Designing a minibinder against Csn2

The target was the type II-A CRISPR-associated protein Csn2 from Bacillota.

Target sequence: MIFVSHQNGIESNLITGRINALILEDSEEYTYLVETLWNQIHKIEEKLLFYGKENELLDMSKRCDIIFSPRDLSFQNSKISKKLFAYLTEQIQMSGLNDEIIKNHAELLRLMDEVKNISEYTICIEEEYSLSDILKNGGIKLVDPEGSFCEKLIDYAKINYDFLKIDVLFLVGCKAYLKESDYYHLEKWTEYQSITIVLIEKDDNRLPLGINKYIIDKDKCVIH

Starting binder sequence: SKEEVREAGRRFAAAFEETAELYESGRATLAEAQQVFSEANREINEHTRGIRERGRSLDEYRVELRAANDELRRFGAYLVELREEARQ

Computed backbone of the complex, before any changes:
């Protein structure tokens, strides 16, 4: 894969299914890259170019995620929820629980209709509930990852890959949360899952020697 | 040598101006402009590698390298502007 930020002078070869590092020692260059990554992943801007193995232009908003801290490792968002409810709806219909859920929901709607009678205000009740709406209102959600940052990252990345087809993770300043032994485990896991990690850091201190690095120093020189 | 890096910087500035003129007149594509940038960027990176391979400090060439890379940053910023405009 080839990652390009022309304004930073970045034309970096990234190794697919591995841990890579982009090191930007200058604070203004670092800030520009981080903000531009976030904006492009969230469909606000299209300033960056990302090419796959066959030189095809990739859509970063569909393929990439950006992570700043352990707090970002959460499944509590609308994209994951939609996929979870679609998956569970299918499983419930195949299992026979569907009839029992519908029956109990109808009982709840009957009781809610009686609430109209105790109000001095004129109210209405929307009675068209899908199974997905029932699951959502029932508080069904994925359990957030637990454990070390590395363990959380692996669980987070697996679900985002399975549900959203995210296969590239930009980790901004995250080496602060990783131990030396964590790099060994992440490297094995990224290769197995075919997920690409890109660390965005100010320096290469405490990074493994064998990691693929692309360095822009404080004088804007590219160092491989 | 320091003169080689300075000369590279001047060529990058000239290449930027020529490419901008060709693009604005409809005589070059965005892909062609990006290729000119990539070739210039590769050239300065080879100078940086050559300095290090000869055992010299990049600090010794700091002024010349920064000047050349600043020209490429201006060119890179222009390419970003072109992509934004083409998107509309």
């Amino acid at each position: 894969m080839i990652f390009v930020s022309h304004q930073n002078g970045i034309e970096s070869n990234l190794i697919t299914g591995r841990i890579n590092a982009l090191i930007l020692e200058d604070s203004e260059e670092y800030t520009y890259l981080v903000e531009t990554l976030w904006n492009q992943i969230h469909k606000i801007e299209e300033k960056l170019l990302f090419y796959g193995k066959e030189n095809e232009l990739l859509d970063m908003s569909k393929r990439c995620d950006i992570i700043f801290s352990p707090r970002d490792l959460s499944f509590q968002n609308s994209k994951i929820s939609k996929k979870l409810f679609a998956y569970l709806t299918e499983q419930i219909q195949m299992s026979g629980l569907n009839d029992e859920i519908i029956k109990n929901h109808a009982e709840l709607l009957r009781l809610m209709d009686e609430v109209k009678n105790i109000s001095e205000y004129t109210i209405c009740i929307e009675e068209e509930y899908s199974l997905s709406d029932i699951l959502k209102n029932g508080g069904i959600k994925l359990v957030d990852p637990e454990g070390s940052f590395c363990e959380k990252l692996i669980d987070y990345a697996k679900i985002n890959y399975d549900f959203l087809k995210i296969d590239v993770l930009f980790l901004v300043g995250c080496k602060a949360y990783l131990k030396e032994s964590d790099y060994y485990h992440l490297e094995k896991w990224t290769e197995y899952q075919s997920i690409t990690i890109v660390l965005i850091e100010k320096d290469d201190n405490r990074l493994p020697l064998g990691i693929n690095k692309y360095i822009i120093d404080k004088d804007k020189c590219v160092i491989h | 040598s320091k003169e080689e890096v300075r000369e590279a910087g001047r060529r990058f500035a000239a290449a930027f101006e020529e490419t901008a003129e060709l693009y604005e007149s409809g005589r070059a594509t965005l892909a062609e402009a990006q290729q000119v940038f990539s070739e210039a960027n590769r050239e300065i990176n080879e100078h940086t590698r050559g300095i290090r391979e000869r055992g010299r400090s990049l600090d010794e060439y700091r002024v010349e390298l920064r000047a050349a890379n600043d020209e490429l940053r201006r060119f890179g910023a222009y390419l970003v502007e072109l992509r934004e405009e083409a998107r509309q």

All structures and binding effects described here were predicted by computer, not measured.

Round 1. The mutation was Q to F at position 34, in the binder's second helix, where the glutamine packed against the target's H6. All told, the variant was predicted to bind far more weakly than the template, meaning the best design so far, which here was the starting one. F34 still lay against H6, but the binder's S38 and N41 lost their hydrogen bonds to the target's E11, and N41 also let go of the target's G9 backbone. The rigid ring may have shifted the helix. The mutation was dropped.

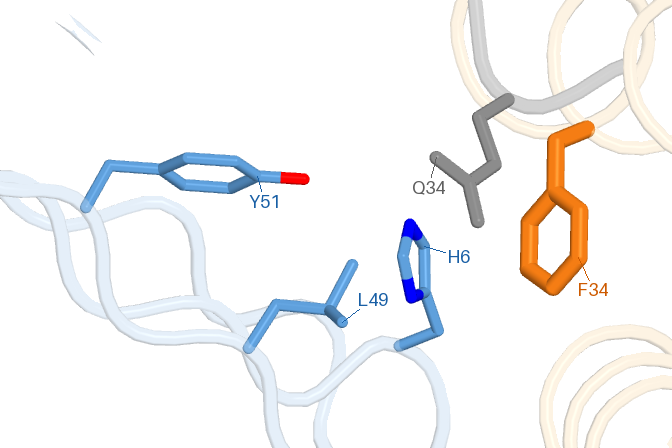
Q to F at position 34 near the target's H6, L49 and Y51, with the old side chain in gray, the new one in orange and target residues in blue. The close-ups each come from a single predicted structure, whose polar contacts are dashed; some don't hold up in repeat predictions, and the text doesn't count them.

Round 2. The third helix received L to F at position 65 and R to W at position 66. L65 had packed on the target's C221, while R66 formed a salt bridge with the target's D219 and sat near the like charge of K220. The predicted effect of the pair was much weaker binding, and both were discarded. The variant could not be placed on the target with confidence. Tryptophan cannot replace a salt bridge, which offered one explanation, but this round alone could not separate the mutations.

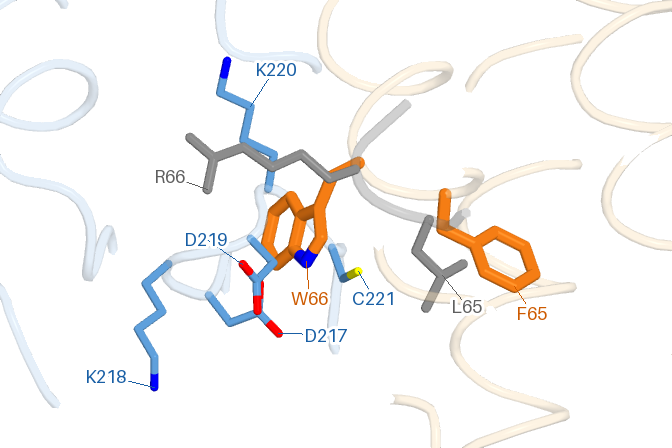
L to F at position 65 and R to W at position 66, overlaid on the template's pose beside target residues D217 to C221.

Round 3. The mutation was G to P at position 76, where the glycine in the third helix only grazed the target's H6 and Q7. Compared with the template, it produced far looser predicted binding and was set aside. No reliable bound arrangement emerged. Proline lacks a backbone amide hydrogen and tends to kink helices, so it may have distorted this one or crowded the target.

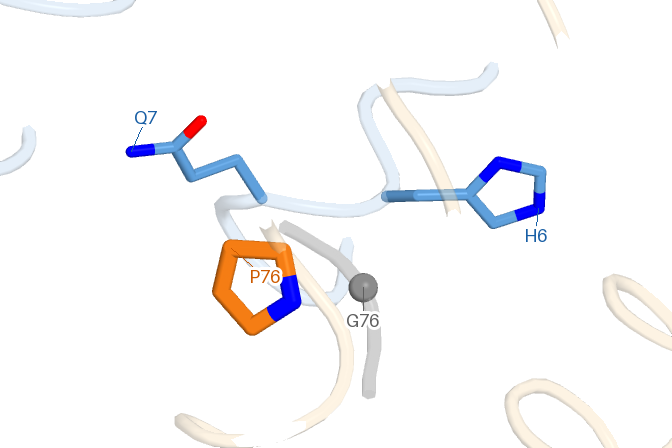
G to P at position 76, overlaid on the template's pose near the target's H6 and Q7.

Round 4. Here L to F at position 65 was tested alone, replacing the leucine that rested on the target's C221. Overall, the variant was expected to bind about as well as the template, which stayed in place. F65 kept the contact with C221, and the binder's T48 joined it there. The binder's R62 gained a salt bridge to the target's D219, and its N69 a hydrogen bond to the K220 backbone, without net benefit. Since phenylalanine was tolerated, the loss in round 2 probably came from W66, alone or in combination.

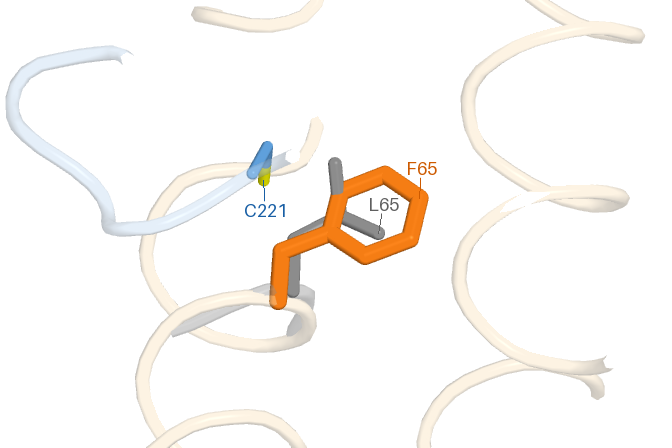
L to F at position 65 beside the target's C221.

Round 5. The same leucine, packed on the target's C221, underwent L to D at position 65. The predicted effect was that binding became much weaker, so leucine stayed. The variant had no trustworthy docked structure. Aspartate would put a charge against a largely nonpolar side chain, not far from the target's acidic D219. Together with round 4, this suggested that hydrophobic character mattered more here than exact shape.

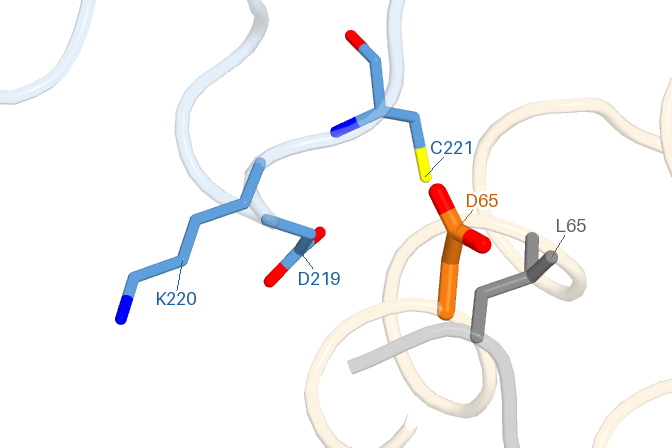
L to D at position 65, overlaid on the template's pose near the target's D219, K220 and C221.

Round 6. The third helix received R to F at position 73 and E to Q at position 84. R73 had packed on the target's N8 and K220, hydrogen bonded to their backbones and formed a salt bridge with E29, while E84 lay against the target's K47. Relative to the template, the pair gave far looser modelled binding and was not kept. The position of the bound variant was uncertain. Phenylalanine could supply none of the arginine's polar bonds, making it the likelier cause, although removing a negative charge beside K47 may have contributed.

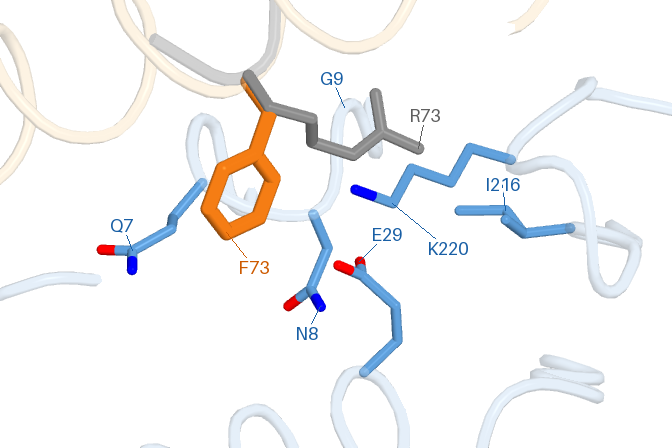
R to F at position 73, overlaid on the template's pose among the target's Q7, N8, G9, E29 and K220.

Round 7. The mutation was F to W at position 37, in the second helix, where the phenylalanine packed on the target's H6 and E11. On balance, the variant was predicted to bind more strongly, and it became the template. W37 kept that packing and also reached the target's G9. The binder's R42 gained a salt bridge to E11 and its R73 settled against G9, though R73 lost its hydrogen bond to the K220 backbone and N41 lost those to G9 and E11. Glycine leaves the target's backbone exposed, and the broader indole ring probably covered that surface better.

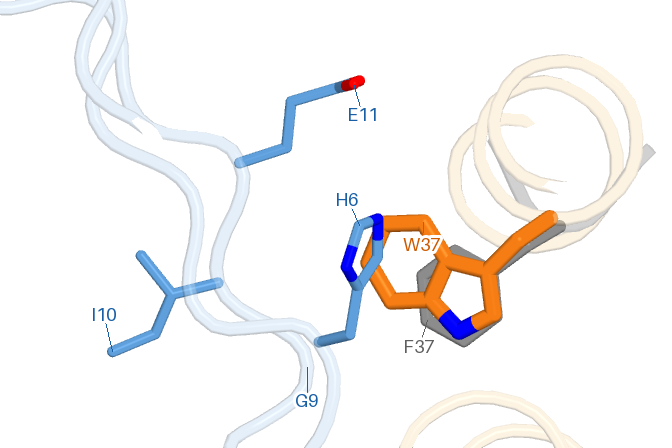
F to W at position 37 beside the target's H6, G9, I10 and E11.

Round 8. The third helix received R to H at position 73 and L to Q at position 79. R73 had bonded to the target's N8 backbone, paired with E29 and packed on N8, G9 and K220, while L79 rested on the target's H6. The expected effect was much weaker binding, and neither mutation was retained. H73 still touched N8 and K220, but it bonded to the Q7 backbone instead and lacked the salt bridge. Q79 stayed on H6, and the binder's L58 lost contact with the target's I223. A shorter, mostly neutral residue at 73 and a polar one at 79 could each have been costly.

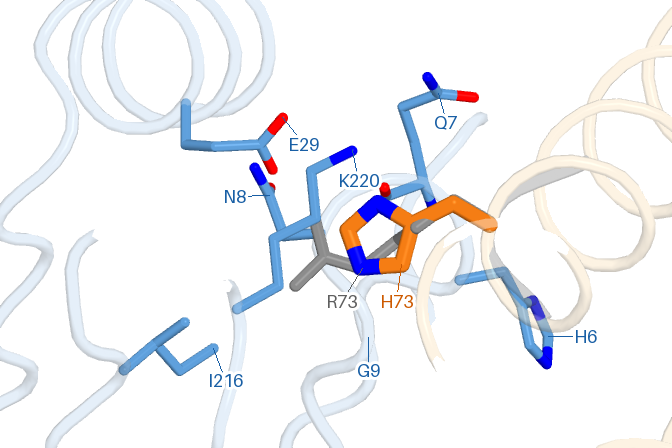
R to H at position 73 among the target's Q7, N8, G9, E29 and K220.

Round 9. The mutation was G to Q at position 76, replacing the glycine that brushed the target's H6 and Q7. Against the template, it produced far looser computed binding, so glycine remained. No convincing complex was obtained. Glutamine suits helices well, so helix breaking could hardly explain both this result and round 3. The simpler inference was that the target came too close to leave room for either side chain.

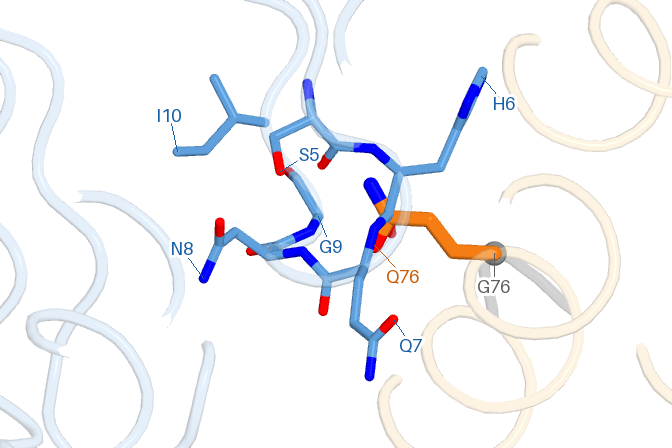
G to Q at position 76, overlaid on the template's pose beside target residues S5 to I10.

Round 10. The mutation was L to Y at position 79, where the leucine packed on the target's H6. All told, the variant was predicted to bind more weakly and was not adopted. Y79 still packed on H6, but the binder's R83 lost its hydrogen bonds to H6 and the K47 backbone. Gains elsewhere, including a hydrogen bond from the binder's Q34 to H6 and packing of W37 on the target's V4, did not compensate. The larger ring may have fitted poorly among the side chains surrounding H6.

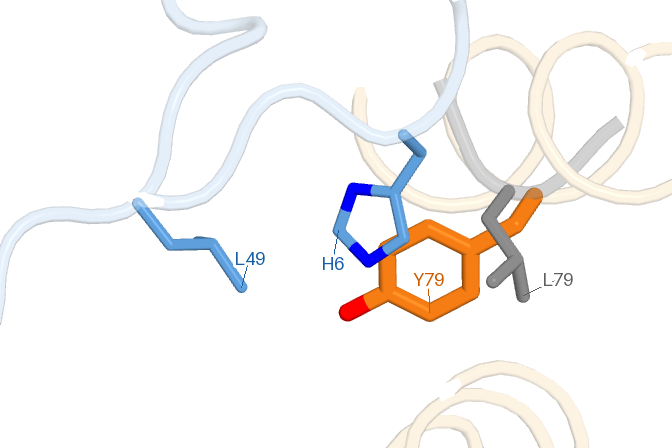
L to Y at position 79 near the target's H6 and L49.

Round 11. The mutations were W to Q at position 37 and A to S at position 77. W37 had covered the target's H6, G9 and E11, whereas A77, in the third helix, hardly reached the target's Q7. The expected effect was that binding became far weaker, and the template was unchanged. The variant found no dependable placement. Loss of the broad aromatic surface was the more plausible cause in light of round 7, though the serine was never tested alone.

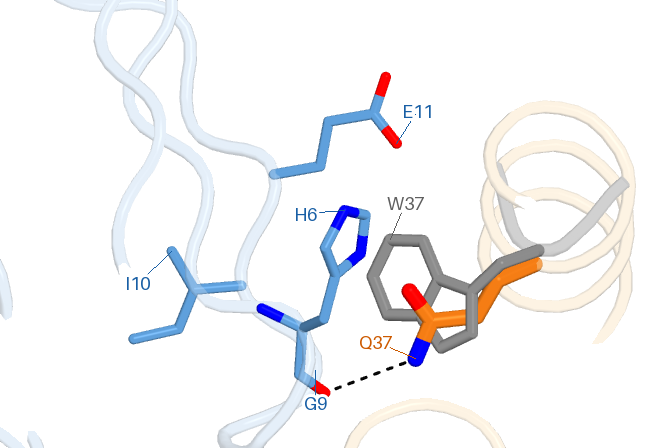
W to Q at position 37 with the target's H6, G9, I10 and E11.

Round 12. The mutations were N to P at position 41 and L to E at position 79. N41, in the second helix, by now made only slight contact with the target's G9 and E11, and L79 lay on the target's H6. Compared with the template, the pair produced much looser predicted binding and was rejected. How the variant would sit on the target was unclear. Proline may have bent the helix, and glutamate put a charge where a nonpolar side chain had packed. Either might have been enough.

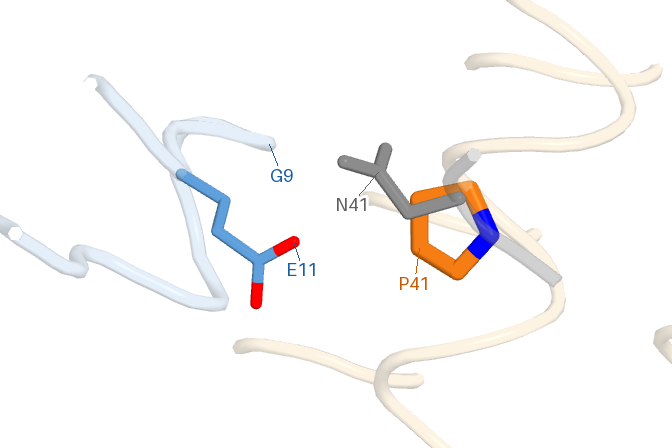
N to P at position 41, overlaid on the template's pose near the target's G9 and E11.

Round 13. The mutations were F to V at position 12 and R to M at position 83. F12, in the first helix, had no consistent contact with the target. R83, in the third, hydrogen bonded to the target's H6 and the K47 backbone and packed on L49. Taken together, the changes were predicted to strengthen binding, and this variant became the template. V12 stayed clear of the target, while M83 gave up the hydrogen bonds and packed on K47 and L49. Methionine may have suited the leucine and the lysine's hydrocarbon stem while removing a positive charge near that lysine. An indirect contribution from V12 could not be excluded.

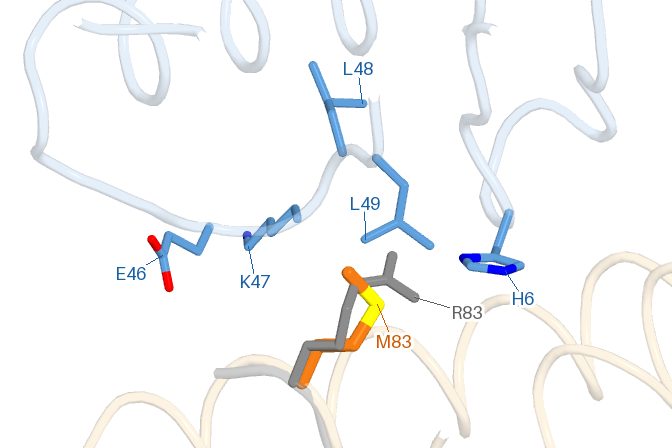
R to M at position 83 near the target's H6, E46, K47, L48 and L49.

Round 14. The second helix received Q to K at position 34 and W to Y at position 37. Both original residues packed on the target's H6, and W37 also lay on G9. The computed effect was much weaker binding, so neither went forward. The bound structure could not be modelled reliably. Lysine brought a positive charge up to the histidine, and tyrosine offered a smaller ring with a polar tip, but their separate effects were unknown.

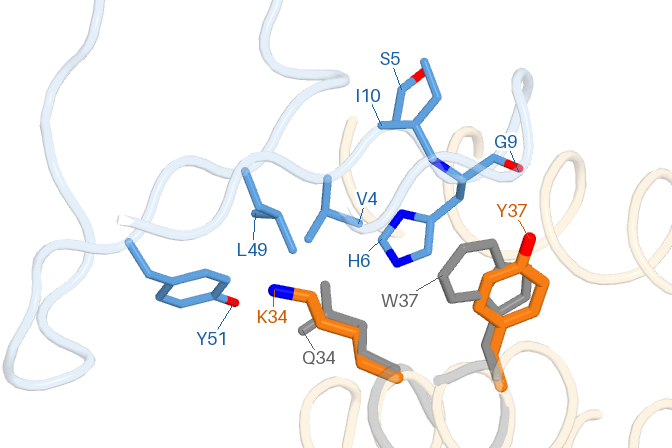
Q to K at position 34 and W to Y at position 37, overlaid on the template's pose near the target's V4, H6, G9 and L49.

Round 15. The mutations were N to I at position 45 and L to S at position 79. N45, in the second helix, packed on the target's V222, and L79 on its H6. Relative to the template, they produced far looser modelled binding and were discarded. I45 still met V222, and S79 both touched H6 and hydrogen bonded to it. However, the binder's D70 lost its salt bridge to the target's K220, and its R73 came away from G9. The new hydrogen bond may have been a poor exchange for leucine's nonpolar bulk, though I45 could also have been responsible.

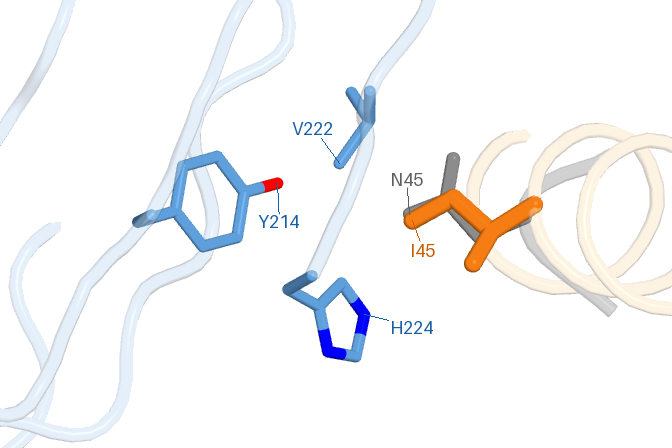
N to I at position 45 near the target's Y214, V222 and H224.

Round 16. The mutation was N to L at position 41, where the asparagine only skimmed the target's G9 and E11. In sum, the variant was predicted to bind about the same, and the template was kept. L41 packed on G9 and E11, and the binder's W37 reached the target's V4, but its R73 lost contact with G9. The gains and the loss may simply have cancelled.

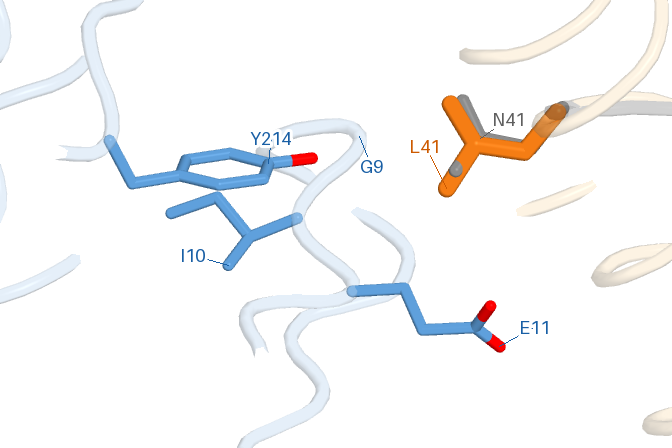
N to L at position 41 near the target's G9, I10, E11 and Y214.

Round 17. The second helix received S to D at position 38 and R to K at position 42. S38 had hydrogen bonded to the target's E11, and R42 had formed a salt bridge with it. The predicted effect was that binding became weaker, and the pair was dropped. D38 placed a negative charge near E11, K42 scarcely reached it, and a new hydrogen bond from the binder's R73 to the target's Q7 backbone did not make up the difference. Repulsion and the lost bonds probably explained the decline, though the mutations were not separated.

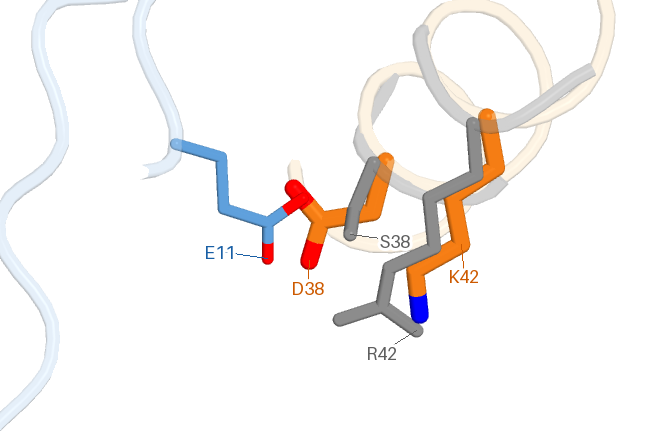
S to D at position 38 and R to K at position 42 beside the target's E11.

The best design overall came from round 13, carrying F to V at position 12, F to W at position 37 and R to M at position 83. It was predicted to bind far more strongly than the starting design, with a confidently modelled interface.

Final binder sequence: SKEEVREAGRRVAAAFEETAELYESGRATLAEAQQVWSEANREINEHTRGIRERGRSLDEYRVELRAANDELRRFGAYLVELMEEARQ

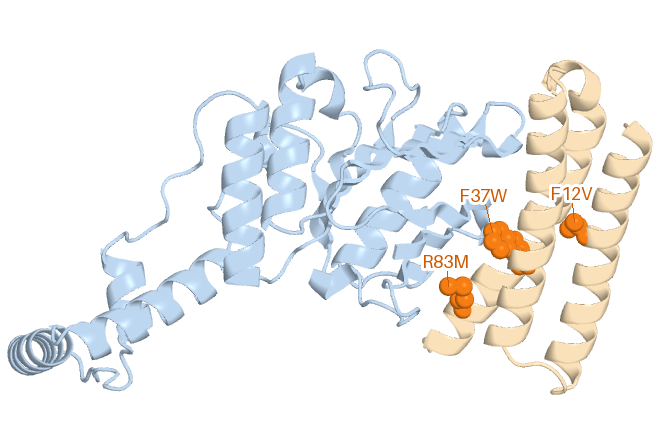
The final complex, with the target in pale blue, the binder in pale orange and side chains that differ from the start as orange spheres.

The predictions favored a binder whose second and third helices fitted closely around the target's H6. On the binder, that meant tryptophan at 37 to cover H6 and G9, glutamine at 34, leucine at 79 and glycine at 76, where space appeared tight. Methionine at 83, against the target's K47 and L49, was part of the best design, although its benefit was never isolated. Binder position 65 suited a hydrophobic residue, leucine or phenylalanine, against the target's C221.

Around this packing, the predictions favored polar partners matched to the target's charges: the binder's S38 and R42 for E11, R66 for D219, D70 for K220, and R73 for E29 and the N8 backbone. Support for these came from modelled contacts and paired mutations, so their individual weights remained uncertain. The designs that fared poorly suggested avoiding proline in the contacting helices, larger side chains at 76, added aromatic bulk at 34 or 79, polar replacements at 37, 65 or 79, and negative charge beside the target's E11. Extra contacts alone did not ensure better predicted binding.